The target is an orphan protein from Alteromonadales: MKASTIEFTSYSGNQTHIESINYDLDYLKVVVIADSNLRIEVCFHQPIGFRCLDEGDLLEFWASNQITSNWLLQILDSGWLAQESNRAGFLSKDTMLSEYLIKGSNECLNVLSTDKPVISLV

The starting binder is a nanobody, numbered sequentially along its chain: EVQLVESGGGLVQPGGSLRLSCAASGFTFSSRHMSWVRQAPGKGLEWVATISKSGSSSDYVDSVKGRFTISRDNAKKSLYLQMNSLRAEDTAVYYCAKNLANLGDPNSRGQGTLVTVSS

Backbone model:
Amino acid sequence: MKASTIEFTSYSGNQTHIESINYDLDYLKVVVIADSNLRIEVCFHQPIGFRCLDEGDLLEFWASNQITSNWLLQILDSGWLAQESNRAGFLSKDTMLSEYLIKGSNECLNVLSTDKPVISLV
Amino acid sequence: EVQLVESGGGLVQPGGSLRLSCAASGFTFSSRHMSWVRQAPGKGLEWVATISKSGSSSDYVDSVKGRFTISRDNAKKSLYLQMNSLRAEDTAVYYCAKNLANLGDPNSRGQGTLVTVSS
Repeated sequence: MKASTIEFTSYSGNQTHIESINYDLDYLKVVVIADSNLRIEVCFHQPIGFRCLDEGDLLEFWASNQITSNWLLQILDSGWLAQESNRAGFLSKDTMLSEYLIKGSNECLNVLSTDKPVISLV
Repeated sequence: EVQLVESGGGLVQPGGSLRLSCAASGFTFSSRHMSWVRQAPGKGLEWVATISKSGSSSDYVDSVKGRFTISRDNAKKSLYLQMNSLRAEDTAVYYCAKNLANLGDPNSRGQGTLVTVSS
């Protein structure tokens, strides 16, 4: 599994806690608290899909060098998008989709999107 | 005030066995999948094994499958690693881990216990 860090100038690290996940059918807004008490919003416009799982249920991510990686990643192969792309019922696989991973302390969020997220302090 | 205290490490010959223990406190132990990670000298952290909340299922890195057994006792808030048929490449500091996603946080793992496999 290959991943690329999504850079955010105000924070780089992996000591993050997901505070809230809000989806209004237009925007998915994820609020993250970083270890310096920074409140960060990651915003996806009309994501194709997302999942929130216990971090301990992502062993394929941790076995593949992602243990010490940054809090916000683009997953380039072998992730959730790769799994969904093998299902016959996933017709969106022909779209230019990217997979993003947001790390929390107890849970992680995977997001499938055609657009890059907008990241801001809030 | 999460505390994870590993013990049971030591010096052992190749082919030998060790049993590691981890005493956990400061969180609801039975609500978390629990893991062992290790760090060989001069190398990064490596995932070794994870056991589910109930202890009903587990998985291992390929290099230890068939040799290591992870177990837990939720009543005692304890995690274990039985290590058999030890090899020189198993030499590492072994850490009990509450979270794999956030191992940079000191509250995600203990101080570790050293296992040295040497003749």

Every structure and outcome described here is a model's prediction rather than an experimental result.

How does a variant with N99S and L100I, both in CDR3, bind the target compared with the starting design? It is predicted to bind more tightly. Ser99 keeps the hydrogen bond that Asn99 makes to the backbone of target Ser105. Ile100, like the leucine, rests against target Trp62 and hydrogen-bonds through its backbone to target Glu55. Such similar contacts do not explain the gain, and neither mutation can be credited alone. Both enter the template, the best design so far, on which each round builds.

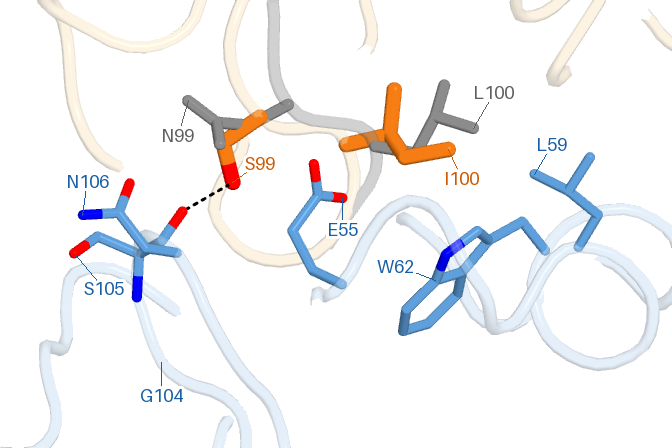
N99S and L100I near target Glu55, Trp62 and Ser105, with old side chains gray, new ones orange and target residues blue. In every panel, a dashed line is a polar contact in that particular model; the text counts only contacts that most of the models share.

Does the nanobody bind better with N102R in CDR3? No, it is predicted to bind worse. Asn102 hydrogen-bonds to the backbone of target Gln15 and Thr16, while the longer arginine spreads across target Asn14 to Thr16 and Lys103 to Ser105. Meanwhile, binder Arg32 loses its salt bridges to target Asp54 and Glu55, and binder His33 its hydrogen bond to target Asp57. In this setting, those losses seem to outweigh the local gains.

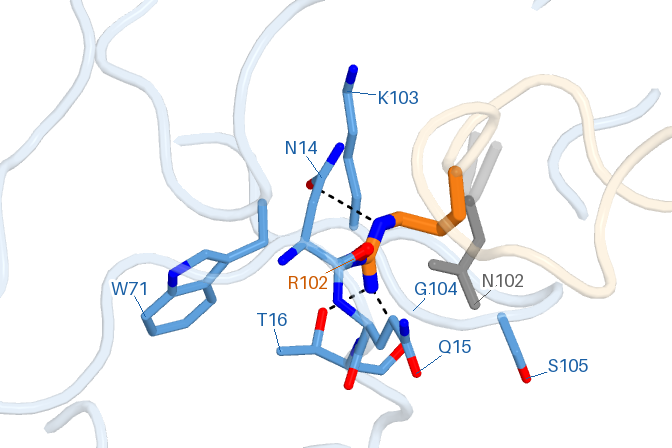
N102R beside target Asn14, Gln15, Thr16 and Lys103.

What does A101E, also in CDR3, do to binding? It greatly impairs predicted binding. Ala101 nestles against target Glu55 and Trp62, with a backbone hydrogen bond to that glutamate. The variant cannot be placed reliably on the target, so its contacts are unknown. A longer, negative side chain beside target Glu55 plausibly brings both crowding and repulsion.

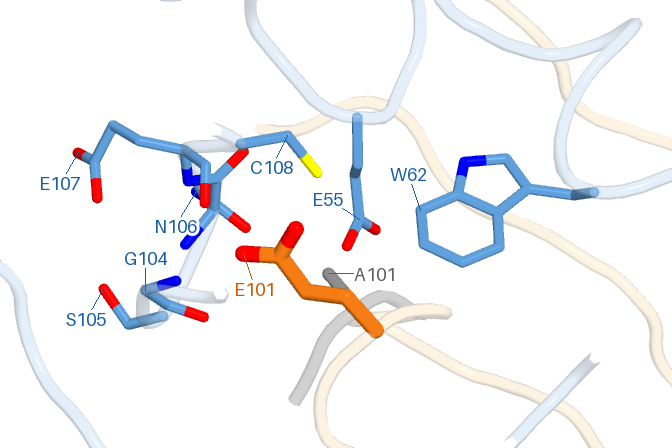
A101E among target Glu55, Trp62 and Cys108.

How does a variant with R32W in CDR1 and S99T in CDR3 compare with the template? Its modelled binding is far weaker. Trp32 still touches target Asn106, but a neutral ring cannot replace the arginine's salt bridges to target Asp54 and Glu55. Thr99 only grazes target Glu55 and Ser105, losing the serine's hydrogen bond, and binder His33, Leu45 and Leu103 also lose contacts. Either mutation could be responsible.

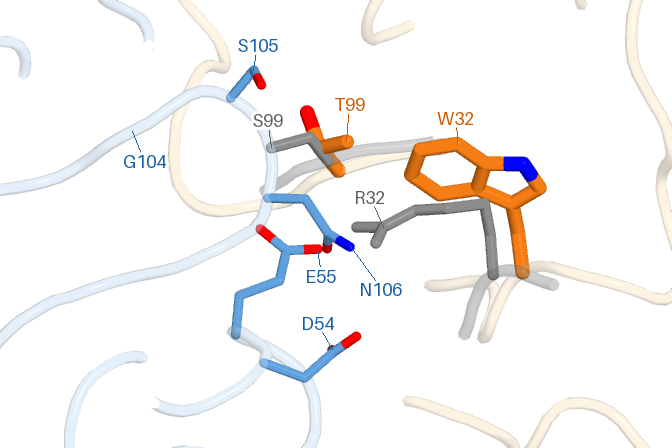
R32W and S99T with target Asp54, Glu55, Ser105 and Asn106.

Is binding better with H33I in CDR1 and D105N in CDR3? No, it is computed to be much worse. His33 lies against target Gly56 and hydrogen-bonds to target Asp57, whereas isoleucine has no polar group and simply touches target Glu55. Asn105 makes fuller contact with target Gln15 than the aspartate does, but binder Arg32 loses its salt bridges. Depriving the target's acidic patch of polar partners is a likely cost.

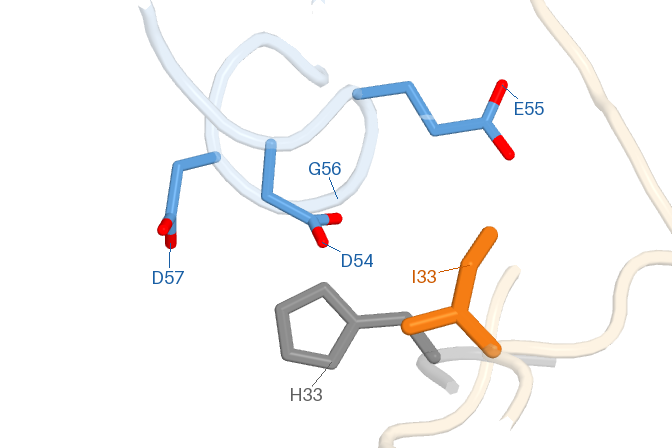
H33I facing target Asp54, Glu55, Gly56 and Asp57.

What is the effect of T50Y in CDR2? It sharply impairs binding in the model. Thr50 sits against Leu59, in a target helix, and with tyrosine no dependable arrangement of the complex emerges. An aromatic ring might seem a good partner for leucine, but the space that holds a threonine may be too small for it.

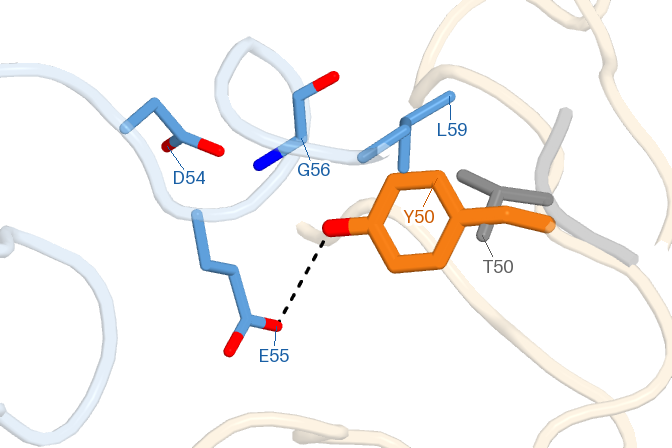
T50Y next to target Gly56 and Leu59.

How does the nanobody fare with D59Y in CDR2 and I100R in CDR3? It is expected to bind far more weakly than the template. Asp59 only brushes target Leu59, while Ile100 gives target Trp62 a hydrophobic partner. The variant's position is too uncertain to read contacts from. Forcing a long, charged arginine into the isoleucine's place is a reasonable suspect, though the tyrosine may contribute.

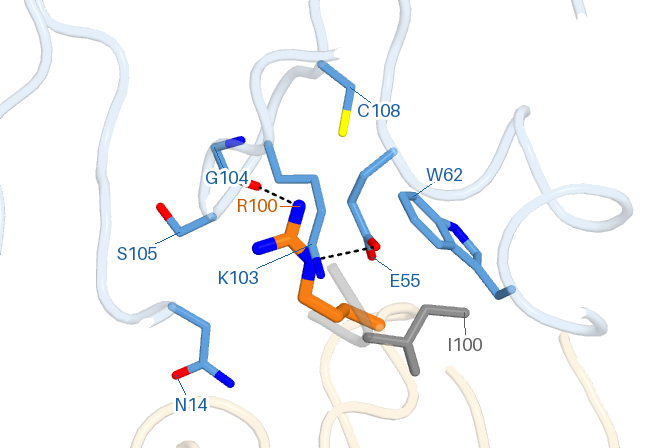
I100R near target Glu55, Trp62 and Lys103.

Does pairing H33N with D105Q give better binding? No, the prediction is worse. Asn33 hydrogen-bonds to target Asp54 in place of the histidine's bond to target Asp57. Gln105 bonds to the backbone of target Asn14 and Gln15, which the aspartate hardly reaches. However, binder Arg32 and Lys53 both lose their salt bridges, and the new neutral hydrogen bonds apparently do not make up for them.

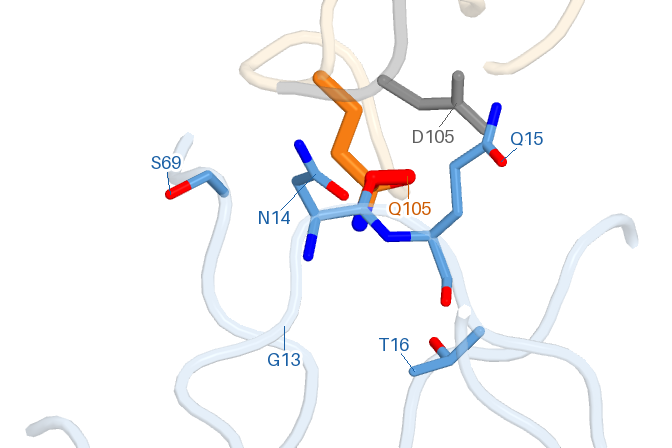
D105Q by target Asn14 and Gln15, with the old binder laid onto the new pose.

What do A101M and L103W, both in CDR3, do to binding? They are predicted to impair it severely. Met101 retains the alanine's contacts and extends to target Lys103 and Cys108, while Trp103 only skims target Ile67, against which the leucine rests. Binder Arg32 and His33 lose their polar links to the acidic patch. The added bulk may shift the nanobody enough to pull CDR1 out of position.

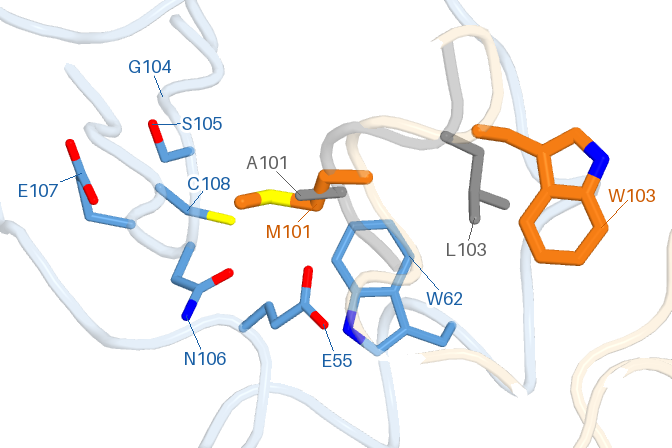
The A101M and L103W variant around target Glu55, Trp62 and Cys108.

How does a variant with A101D and D105Y bind relative to the template? Far more weakly, the model predicts, and it offers no trustworthy structure. Asp105 has only a glancing contact with target Gln15, whereas Ala101 sits directly against target Glu55. The resemblance to A101E suggests that an acid is unwelcome at binder position 101, although this round cannot separate the mutations.

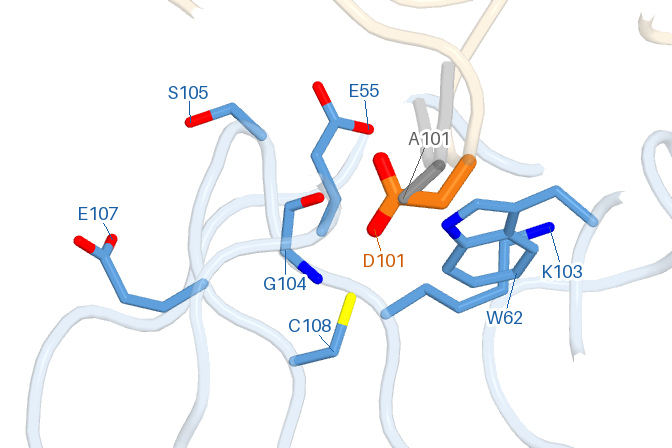
A101D amid target Glu55, Trp62 and Lys103.

Does the nanobody bind better with L103F? Yes, it is predicted to bind better. Phe103 meets target Ile67 just as the leucine does. Binder Ile100 now reaches that residue too, and binder Ala101 touches target Lys103, although binder Gly104 loses a backbone hydrogen bond to target Asn14. A phenyl ring, smaller than tryptophan's, may fill out this hydrophobic cluster without disrupting it. L103F joins the template.

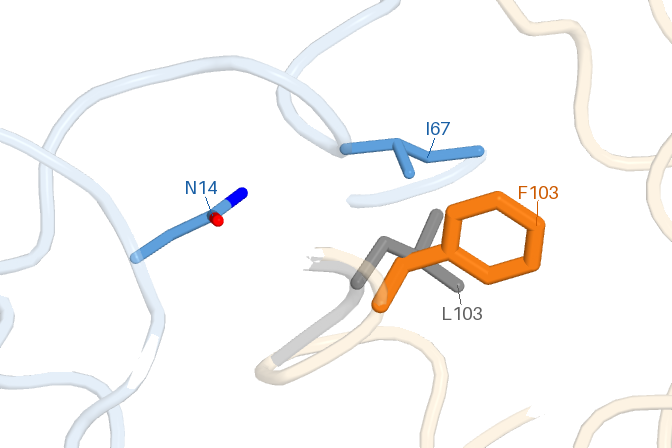
L103F with target Asn14 and Ile67.

What happens to binding with I100W and D105T in CDR3? Predicted binding falls steeply. In the template, Ile100 spans target Trp62 and Ile67, and Asp105 leans on target Gln15. The model cannot settle on a placement for the variant. Tryptophan preserves hydrophobic character, so its size may be the trouble, but an effect of the threonine cannot be excluded.

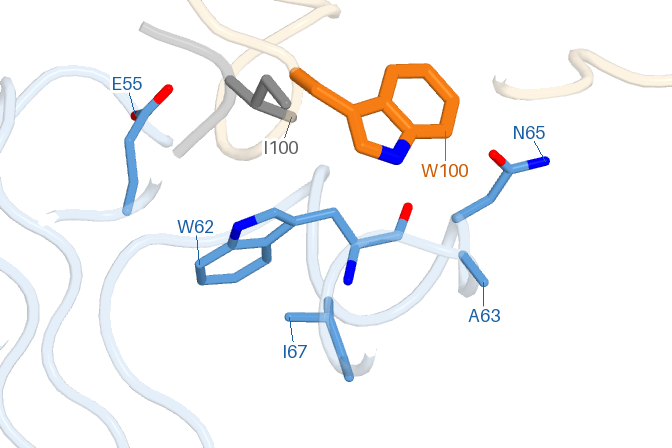
I100W beside target Glu55, Trp62 and Ile67.

How does a variant with A101S and N102Q compare with the template? It is computed to bind more weakly. Ser101 adds hydrogen bonds to target Glu55, Lys103 and Gly104. Gln102 bonds along the target backbone at Asn14 to Thr16, Lys103 and Gly104, where the asparagine bonds only to Thr16. Yet binder Arg32 loses its salt bridge to target Asp54. Polar groups must shed water to enter an interface, so the extra bonds may bring little net benefit.

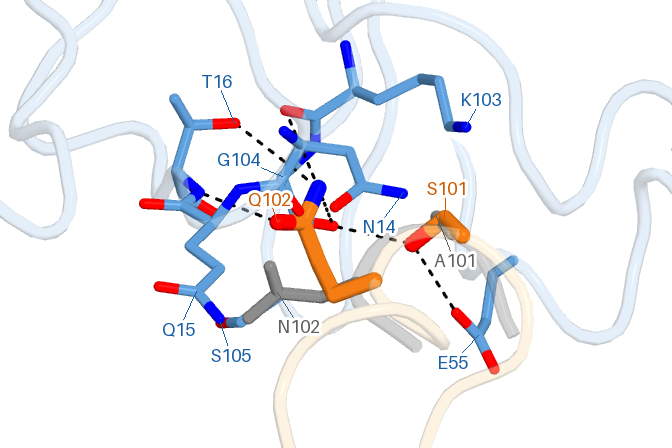
A101S and N102Q among target Gln15, Thr16, Glu55 and Lys103.

Do S99R and N102L make the nanobody bind better? No, modelled binding is much worse. Arg99 keeps the serine's bond to the backbone of target Ser105 and adds others to target Thr16 and Gly104. Leu102 trades the asparagine's hydrogen bond for contact with target Asn14, Trp71 and Lys103. Binder His33 loses its bond to target Asp57, hinting that the rearranged CDR3 fits at the expense of CDR1.

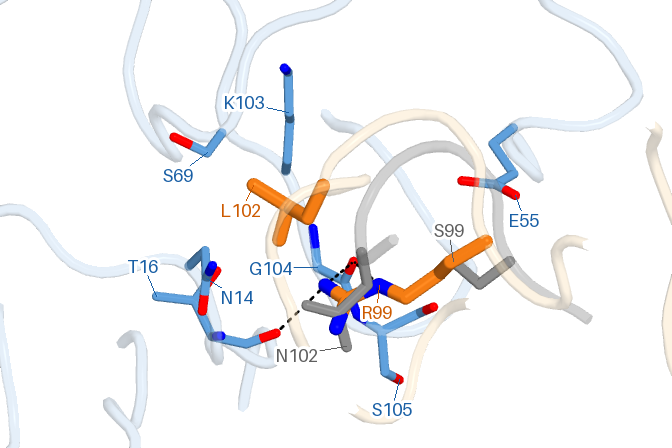
S99R and N102L near target Asn14, Thr16, Lys103 and Ser105.

What do N102R and G104Y together do to binding? They improve it, according to the prediction. Arg102 gives up the asparagine's bond to target Thr16, hydrogen-bonds to the backbone of target Ser69 and Asn70, and lies against target Trp71, despite the nearby positive charge of target Lys103. Binder Gly104 offers only a backbone bond to target Gln15; Tyr104 bonds to target Asn14 instead and adds contact with target Thr68 and Ser69. Since N102R alone is unfavorable in the earlier template, the tyrosine, or the Phe103 acquired since, may help the arginine find a better site. The tyrosine could also supply the gain itself. Both mutations are carried forward.

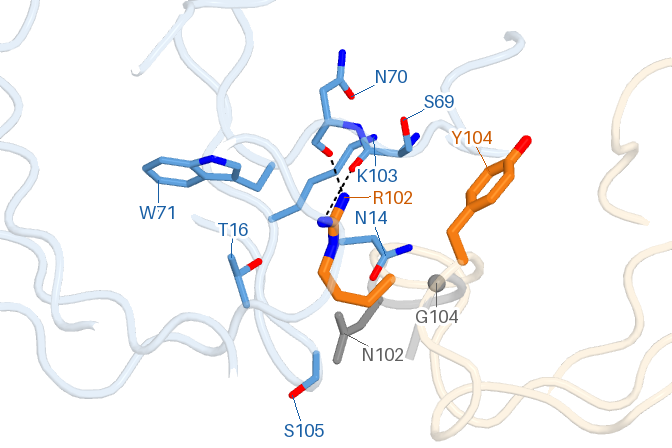
N102R and G104Y with target Asn14, Ser69, Asn70 and Trp71.

How does the S99K variant bind compared with this template? It is predicted to bind far more weakly. Lysine still touches target Ser105 but loses the serine's hydrogen bond, and it forms no salt bridge with nearby target Glu55. The bridges from binder Arg32 to target Glu55 and from binder Lys53 to target Asp54 also vanish. A short hydrogen-bonding side chain seems to serve better here than a complementary charge.

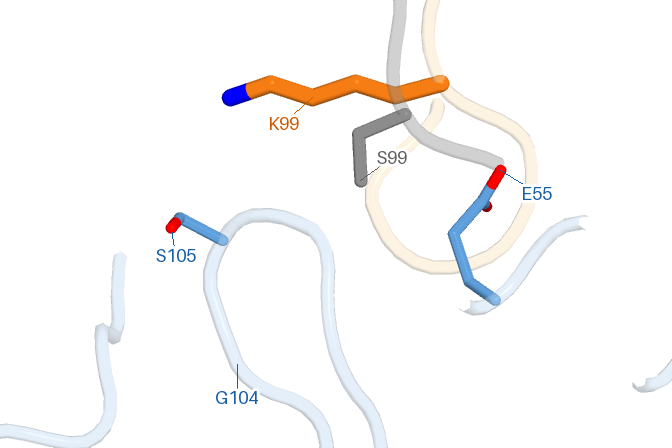
S99K next to target Glu55, Gly104 and Ser105.

Does the nanobody bind better with A101Y? No, it is expected to bind far worse. Ala101 fits among target Glu55, Trp62 and Lys103, and the tyrosine variant yields no reliable complex. Because tyrosine is uncharged, this result points to size as a constraint at the position, beyond any repulsion felt by an acid.

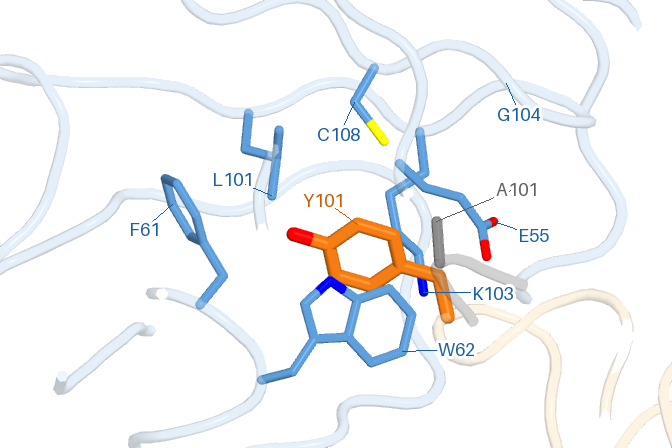
A101Y among target Glu55, Phe61, Trp62 and Lys103.

The best design overall carries N99S, L100I, N102R, L103F and G104Y. Its interface is modelled with confidence, and it is predicted to bind far better than the starting nanobody. Its sequence is: EVQLVESGGGLVQPGGSLRLSCAASGFTFSSRHMSWVRQAPGKGLEWVATISKSGSSSDYVDSVKGRFTISRDNAKKSLYLQMNSLRAEDTAVYYCAKSIARFYDPNSRGQGTLVTVSS

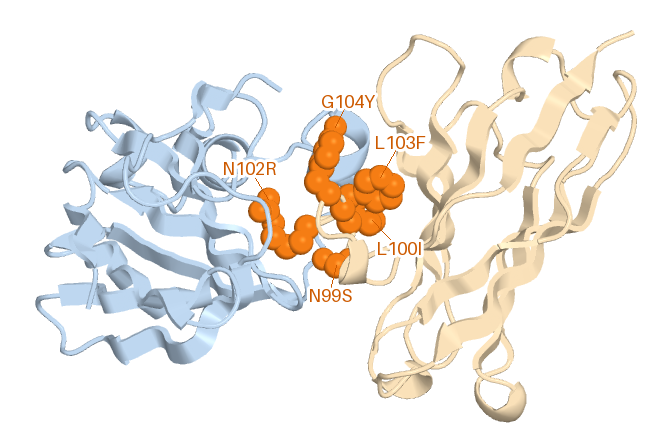
The whole final complex, with the target pale blue, the binder pale orange and side chains that differ from the start as orange spheres.

What, then, does this target want from a binder? The predictions favor charged and polar partners for its acidic patch: binder Arg32 for target Glu55, binder Lys53 for target Asp54, and binder His33 for target Asp57. Many variants with weaker predicted binding lose some of these links, even when the mutation lies in another loop.

They also favor moderately sized hydrophobic residues in CDR3, with Ile100 against target Trp62 and Ile67, and Phe103 against that same isoleucine. The nanobody's framework completes the cluster, placing Val37 and Leu45 on target Ile67 and Trp47 on target Leu59, Trp62 and Ala63. Where space appears tight, the preferred binder residues are small: Thr50, Ser99 and especially Ala101, where every variant carrying a replacement fares worse. Larger side chains find room at binder positions 102 and 104, where arginine and tyrosine together engage target Asn14 and the target loop from Thr68 to Trp71.

The predictions argue against bulk at binder positions 50 and 101, an acid at 101, and long basic side chains at 99. Less certainly, since these come paired with other mutations, they disfavor arginine or tryptophan at 100 and hydrophobic replacements at 32 and 33. Above all, they favor new contacts that leave the hold on the acidic patch in place.